The target was the addiction module toxin RelE from Candidatus Yonathbacteria, or possibly one domain of it.

Target sequence: MYELAFAKSFRTSIKRLSQSKDSRIISARLEVVVESIRQRKTIDRKYKDHALRGEYLGYRECHIKPDVLLLYEVDEQMLLVTLVNIGSHSELFGS

Starting minibinder sequence: MSFLERLKAFADRGMYFIGPGPLAELFAALNAGDEEAARRALRRAGGRRTLRRMRRLARSPHFDPSEAFLERLARLEEELEEDEEEQ

A model of the two together, with the target as the first chain:
């Protein structure tokens, strides 16, 4: 299993999402995805997990909902997953 | 309590980790200023490797550790080096 950490930006975004109208479905899906990552299991294909490129090389993203993306990073040497941020594409990437 | 509510509660307490682990224990001890707990965490988890992992995390742009945390971490690193030199 990986140890699991949250970046400062993820912690800020969680506070916002916990107050949203979609918080229950986001919460349920996020728990499933995070547990799959932590256990080194395949994430269900419906979450469209994939590696990022370019300036985000080394990060991965998956789709909790169409406009709620989870940005995370896996460090295999440290056995650590960092949940970097969560939110819309524009909130994460500025576009 | 939902998963988001649990994460929010951790975030409100200044926690960076979910669940048990040597990094989580060491981080919590250093964050609290509990040096004895920090030394216990290191002894259980293979000292040098865990300190190297913690230092790497502390330098990450995703985290913002306090100066006090960094000073405590530096003291532990010095203690480990001194102990190994005496072995």
């Amino acid at each position: 299993m990986y140890e699991l950490a949250f970046a400062k930006s993820f912690r800020t975004s969680i506070k916002r999402l916990s107050q949203s109208k979609d918080s229950r479905i986001i919460s349920a899906r996020l728990e499933v995805v995070v547990e799959s990552i932590r256990q080194r299991k395949t994430i269900d294909r419906k979450y469209k997990d994939h590696a990022l490129r370019g300036e985000y090389l080394g990060y991965r993203e998956c789709h909790i909902k169409p406009d709620v993306l989870l940005l995370y990073e896996v460090d295999e040497q440290m056995l650590l997953v960092t949940l970097v941020n969560i939110g819309s594409h524009s909130e994460l990437f500025g576009s | 309590m939902s998963f988001l509510e649990r994460l929010k509660a951790f975030a409100d307490r200044g926690m960076y980790f979910i669940g048990p682990g040597p990094l989580a224990e060491l981080f919590a001890a250093l964050n609290a200023g509990d040096e004895e707990a920090a030394r216990r965490a290191l002894r259980r988890a293979g000292g040098r490797r865990t300190l190297r992992r913690m230092r790497r995390l502390a330098r990450s742009p995703h985290f913002d550790p306090s100066e006090a945390f960094l000073e405590r971490l530096a003291r532990l690193e010095e203690e480990l080096e001194e102990d190994e030199e005496e072995q």

All structures and binding outcomes described here were computed predictions, not experimental measurements.

## Mutant 1

The starting binder received p.His62Thr and p.Phe63Ser. His62 had contacted target Ala7, Tyr59 and Val84, with hydrogen bonds to Tyr59 and the Lys8 backbone, while Phe63 lay against target Ala5 and Thr82. The pair was predicted to impair binding. Thr62 retained only the Ala7 and Lys8 interactions, and Ser63 made no stable contact. Losing the rings probably uncovered the target's sheet, although their contributions were not separated.

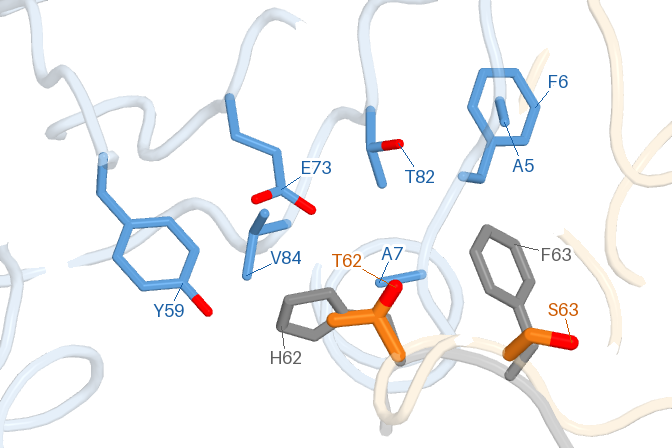
Binder p.His62Thr and p.Phe63Ser near target Ala5, Ala7, Tyr59, Thr82 and Val84, with old side chains gray, new ones orange and target residues blue. The close-ups each come from a single predicted structure, whose polar contacts are dashed; the discussion ignores those that don't recur across predictions.

## Mutant 2

The mutation p.His62Arg replaced the same histidine alone. Its predicted effect on binding was neutral, and it was not kept. Arg62 preserved the interactions with target Ala7, Lys8 and Tyr59, and a new salt bridge to Glu73 may have offset the lost Val84 contact.

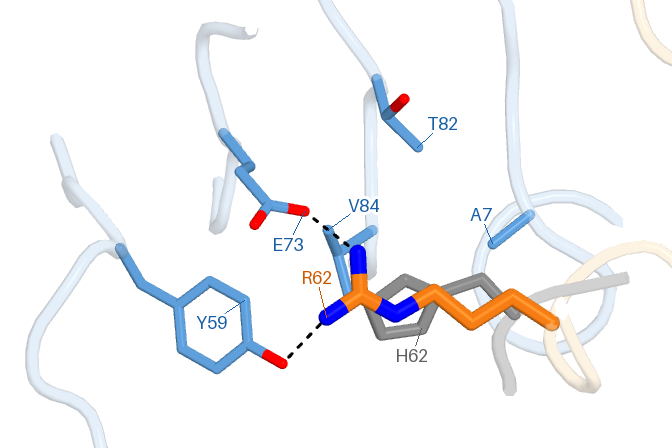
Binder p.His62Arg near target Tyr59, Glu73 and Val84.

## Mutant 3

In the binder's first helix, p.Leu7Val was combined with p.Lys8Glu. Leu7 had touched target Phe6, Phe10 and Ile14, and Lys8 had rested against target Lys15. This variant was predicted to outperform the starting design and became the best design so far. Val7 reached the same hydrophobic residues, and Glu8 hydrogen-bonded to target Ser18. A more compact fit, relief of repulsion between lysines, or both may have helped.

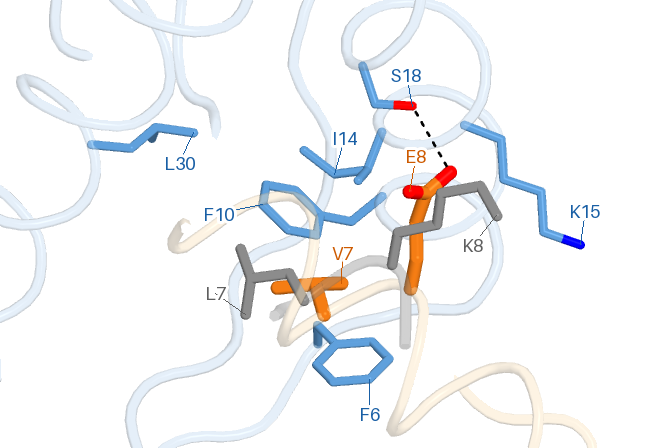
Binder p.Leu7Val and p.Lys8Glu near target Phe6, Phe10, Ile14, Lys15 and Ser18.

## Mutant 4

The mutation p.Leu57Val shortened a fourth-helix residue that lay against target Met78 and Leu80. The model suggested higher affinity than before, and the mutation was kept. Val57 only grazed target Leu80, so the contacts did not explain the gain.

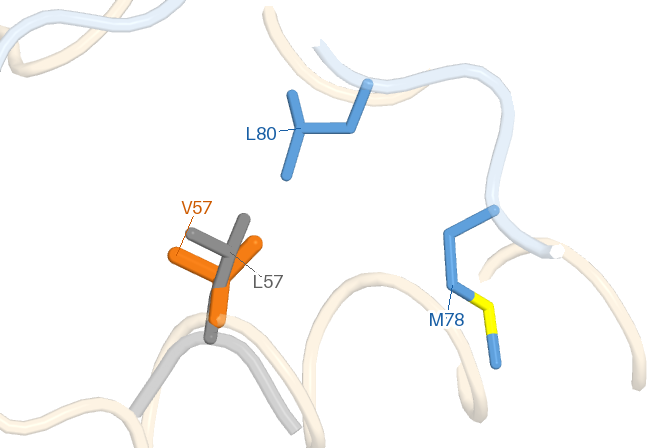
Binder p.Leu57Val near target Met78 and Leu80.

## Mutant 5

The mutation p.Tyr16Asp altered a loop residue whose backbone hydrogen-bonded to that of target Phe6. It was predicted to impair binding severely and was discarded. Asp16 kept that bond and formed a salt bridge with target Arg11. However, binder Phe10 and Ala11 lost contact with target Phe6, and binder Ile18 lost its backbone bond to target Leu4. The tyrosine may have held the loop in position along the target strand.

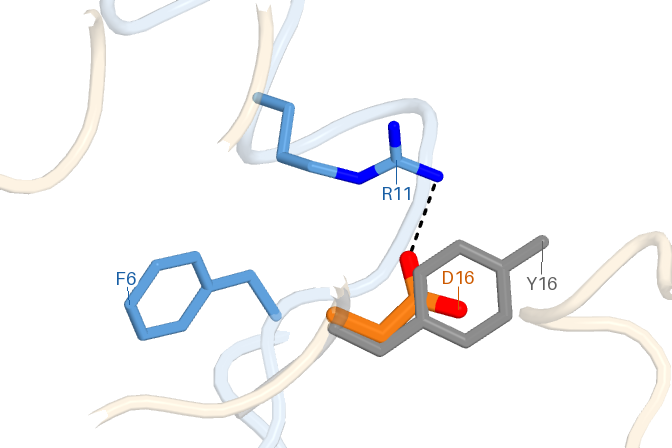
Binder p.Tyr16Asp near target Phe6 and Arg11.

## Mutant 6

The mutation p.Ala11Gly removed a first-helix methyl group that touched target Phe6 and Arg11. Its computed effect on binding was detrimental, and alanine was retained. Gly11 made only a backbone hydrogen bond to target Arg11. New contacts from neighboring binder residues apparently did not compensate for the lost packing and glycine's poor helix propensity.

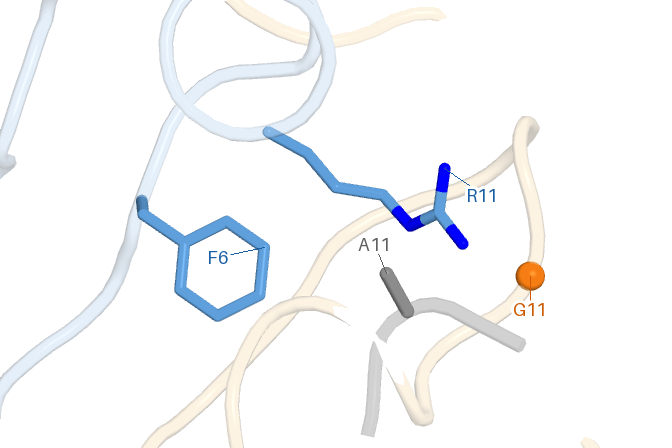
Binder p.Ala11Gly near target Phe6 and Arg11.

## Mutant 7

The mutation p.Met15Leu changed a loop residue in marginal contact with target Phe6. In the predictions, this variant performed better than the best design so far and replaced it. Leu15 remained peripheral, but binder Glu8 now touched target Ile14, and binder Tyr16 touched target Ala7. The benefit may have come indirectly, through the seating of the loop.

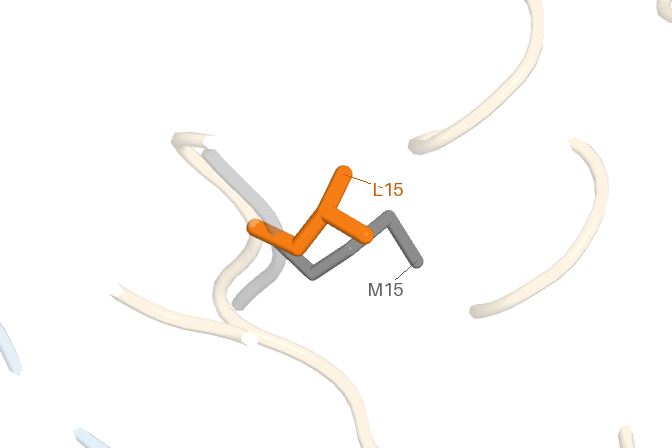
Binder p.Met15Leu, with no target residue close enough to be drawn.

## Mutant 8

This mutant combined p.Leu4Met and p.Phe17Met. Leu4, in the first helix, had met target Ile14, Ser23 and Ser27, while the loop residue Phe17 covered target Ala5 and Leu80. The model suggested far lower affinity, and neither mutation was kept. Met4 exchanged target Ser23 for Leu17, Ser18 and Ile26, Met17 lost target Leu80, and binder Glu8, Tyr16 and Pro22 also lost contacts. Flexible methionines may have fitted less snugly, although either could have been responsible.

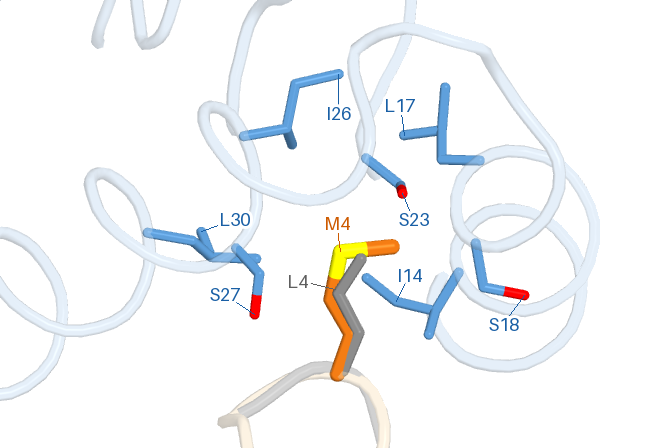
Binder p.Leu4Met near target Ile14, Leu17, Ser18, Ile26 and Ser27.

## Mutant 9

The mutations p.Glu8Asn and p.Leu23Asn were made together. Glu8 had touched target Ile14 and hydrogen-bonded to Ser18. Leu23, in the second helix, had contacted target Glu3 and bonded to it through its own backbone. The pair was predicted to weaken binding greatly and was discarded. Asn8 kept the Ser18 bond but moved from target Ile14 to Lys15, while Asn23 still bonded to target Glu3. Losing a negative charge near basic target residues, or a leucine that perhaps supported the binder's fold, could each have been costly.

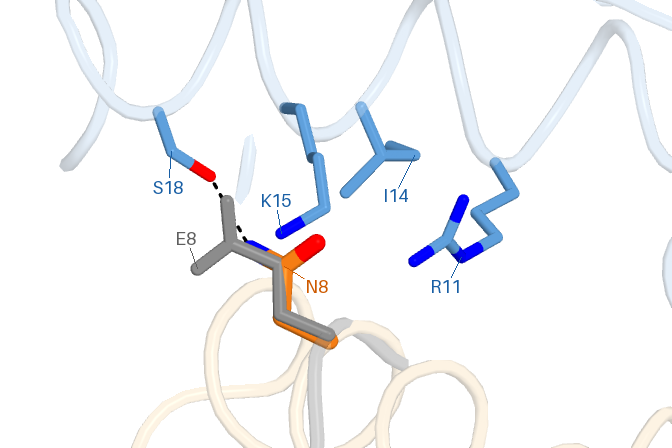
Binder p.Glu8Asn near target Arg11, Ile14, Lys15 and Ser18.

## Mutant 10

This mutant carried p.Ala11Tyr and p.Arg53Val. Ala11 had sat against target Phe6 and Arg11. Arg53, in the fourth helix, had formed a salt bridge with target Glu3, touched Met78 and hydrogen-bonded to its backbone. The predicted effect on binding was strongly detrimental, and the pair was dropped. Tyr11 met the same target residues as alanine, whereas Val53 kept only the Met78 side contact. Crowding by tyrosine and loss of the arginine's polar bonds were both plausible causes.

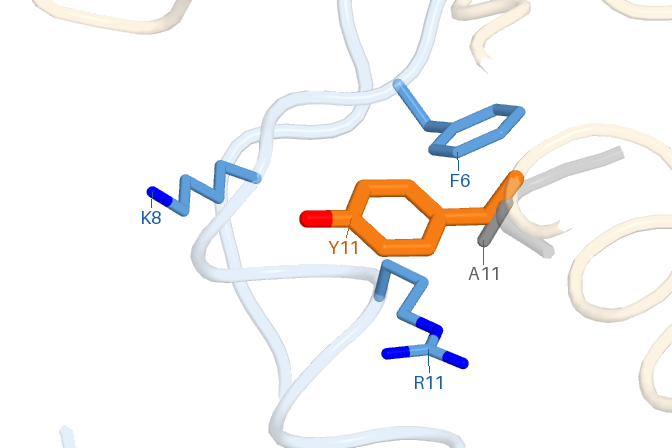
Binder p.Ala11Tyr near target Phe6, Lys8 and Arg11.

## Mutant 11

The mutation p.Pro65Val replaced a loop residue with no persistent target contact. The variant was predicted to surpass the best design so far and was carried forward. Val65 also stayed clear of the target, but binder Asp64 now rested against target Lys8. Removing proline's backbone constraint may have let the loop settle closer.

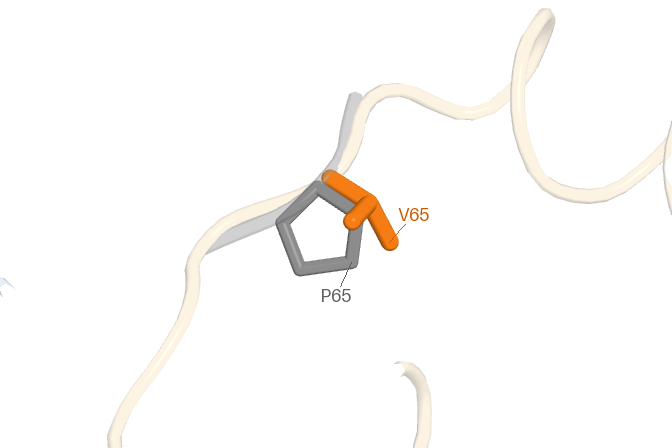
Binder p.Pro65Val, with no target residue close enough to be drawn.

## Mutant 12

The mutation p.His62Arg was tested again, with His62 now touching target Ala7, Thr82 and Val84 and hydrogen-bonding to Glu73 and the Lys8 backbone. The model suggested that affinity stayed about where it was, and histidine remained. Arg62 gained a hydrogen bond to target Tyr59 and a salt bridge to Glu73, but lost Thr82 and Val84. Binder Phe63 also lost target Thr82. Polar gains again seemed to balance packing losses.

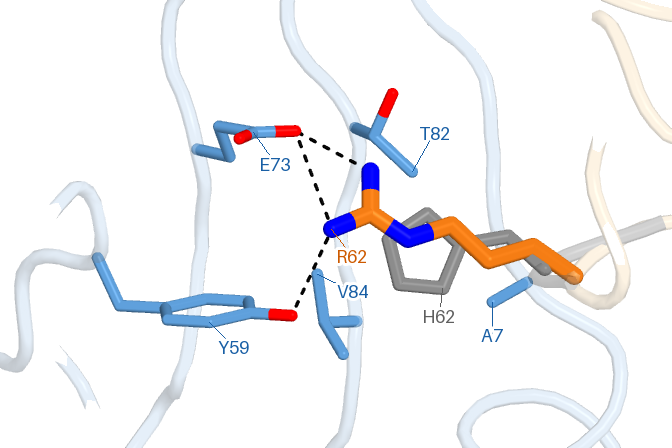
Binder p.His62Arg near target Tyr59, Glu73, Thr82 and Val84.

## Mutant 13

The mutation p.Gly21Leu added a side chain just before the second helix, where glycine had only brushed target Glu3. It was predicted to impair binding and was not kept. Leu21 lay against target Glu3, but binder Pro22 no longer did. The turn may have depended on glycine's small size or backbone freedom.

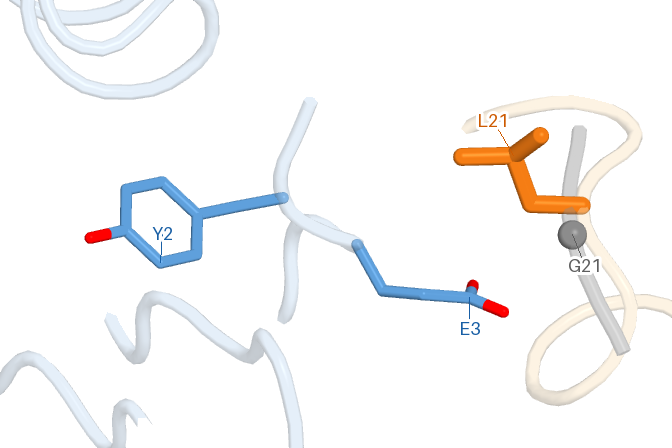
Binder p.Gly21Leu near target Tyr2 and Glu3.

## Mutant 14

Near the binder's N-terminus, p.Ser2Thr changed a residue that skimmed target Ser27. The computed effect on binding was neutral, and serine was retained. Thr2 made only glancing contact with target Arg24 and Ser27, consistent with a conservative change at the interface rim.

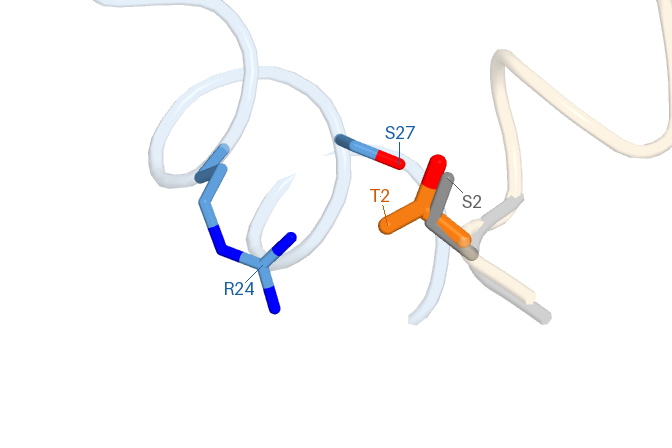
Binder p.Ser2Thr near target Arg24 and Ser27.

## Mutant 15

The mutation p.Val7Leu restored the original residue where valine now touched target Phe6 and Phe10. The variant was predicted to perform worse than the best design so far, so valine stayed. Leu7 also reached target Ile14, but binder Phe3, Glu8 and Ala11 lost contact with target Leu83, Ile14 and Phe6, respectively. The longer side chain may have shifted the helix. This supported a contribution from valine in mutant 3.

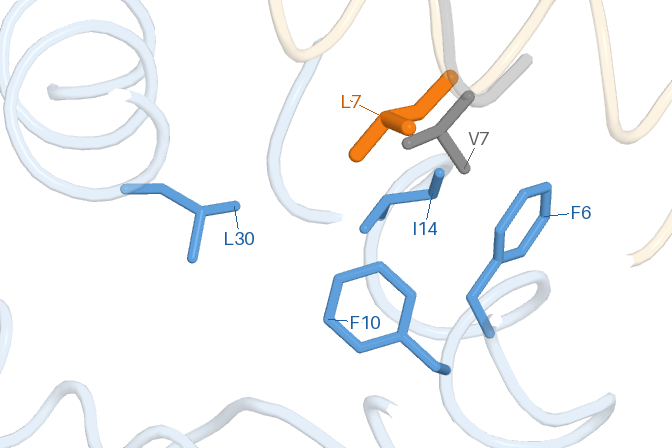
Binder p.Val7Leu near target Phe6, Phe10 and Ile14.

## Mutant 16

This mutant combined p.Phe10Ile and p.Arg56Trp. Binder Phe10 had touched target Phe6. Arg56, in the fourth helix, had contacted target Met78, with a salt bridge to Asp75 and a hydrogen bond to Gln77. The model suggested higher affinity, and both mutations were kept. Ile10 still met target Phe6, while Trp56 spread over target Asp75, Met78 and Leu80, and binder Arg53 gained a bond to the target Leu79 backbone. Covering this largely hydrophobic patch may have outweighed the lost polar bonds, but neither mutation was tested alone.

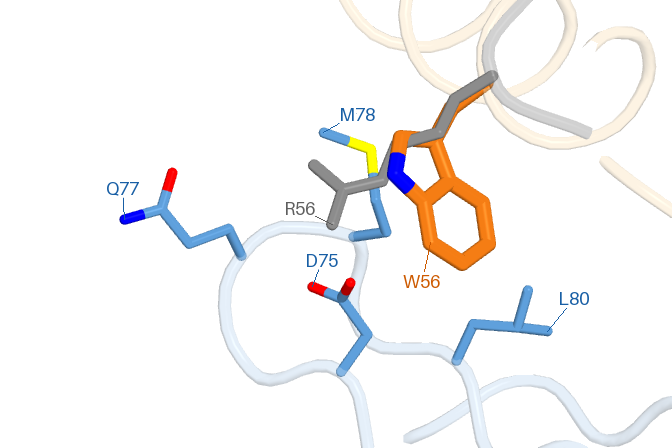
Binder p.Arg56Trp near target Asp75, Gln77, Met78 and Leu80.

## Final design and target preferences

The best design overall carried p.Leu7Val, p.Lys8Glu, p.Phe10Ile, p.Met15Leu, p.Arg56Trp, p.Leu57Val and p.Pro65Val. It was predicted to bind far better than the starting design, with a confidently modelled interface.

Final sequence: MSFLERVEAIADRGLYFIGPGPLAELFAALNAGDEEAARRALRRAGGRRTLRRMRWVARSPHFDVSEAFLERLARLEEELEEDEEEQ

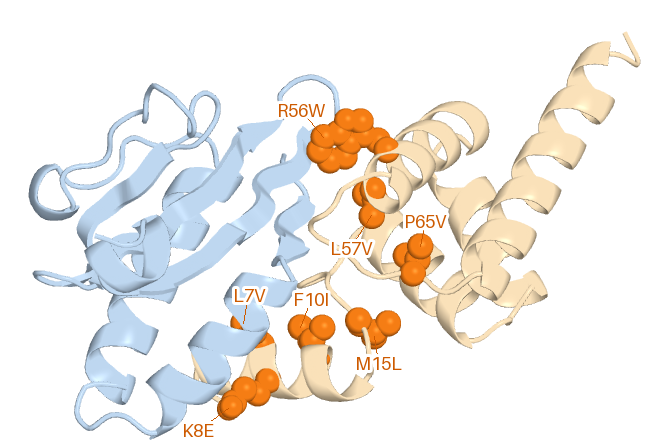
The final complex, with the target pale blue, the binder pale orange and side chains that differ from the start as orange spheres.

The predictions favored a closely fitted first helix over target Phe6, Phe10, Ile14 and Leu30, with hydrophobic binder residues at positions 3, 4 and 10, valine at 7 and alanine at 11. Binder Arg6 paired with target Glu31, and Glu8 with target Ser18. Binder Tyr16 and Ile18 made backbone bonds along the target strand at Phe6 and Leu4, with aromatic Phe17 between them.

Elsewhere, the favored arrangement placed binder Arg53 at target Glu3, Trp56 over target Met78 and Leu80, Phe63 over target Ala5 and Thr82, and Asp64 at target Lys8. Binder position 62 accepted histidine or arginine. Leu15, Val57 and Val65 were favored despite little or no direct contact.

The predictions disfavored leucine at binder positions 7 and 21, glycine at 11 and aspartate at 16. They also disfavored the paired mutations at 62 and 63, 4 and 17, 8 and 23, and 11 and 53, without identifying the responsible member. New salt bridges gave no predicted advantage when nearby packing was lost.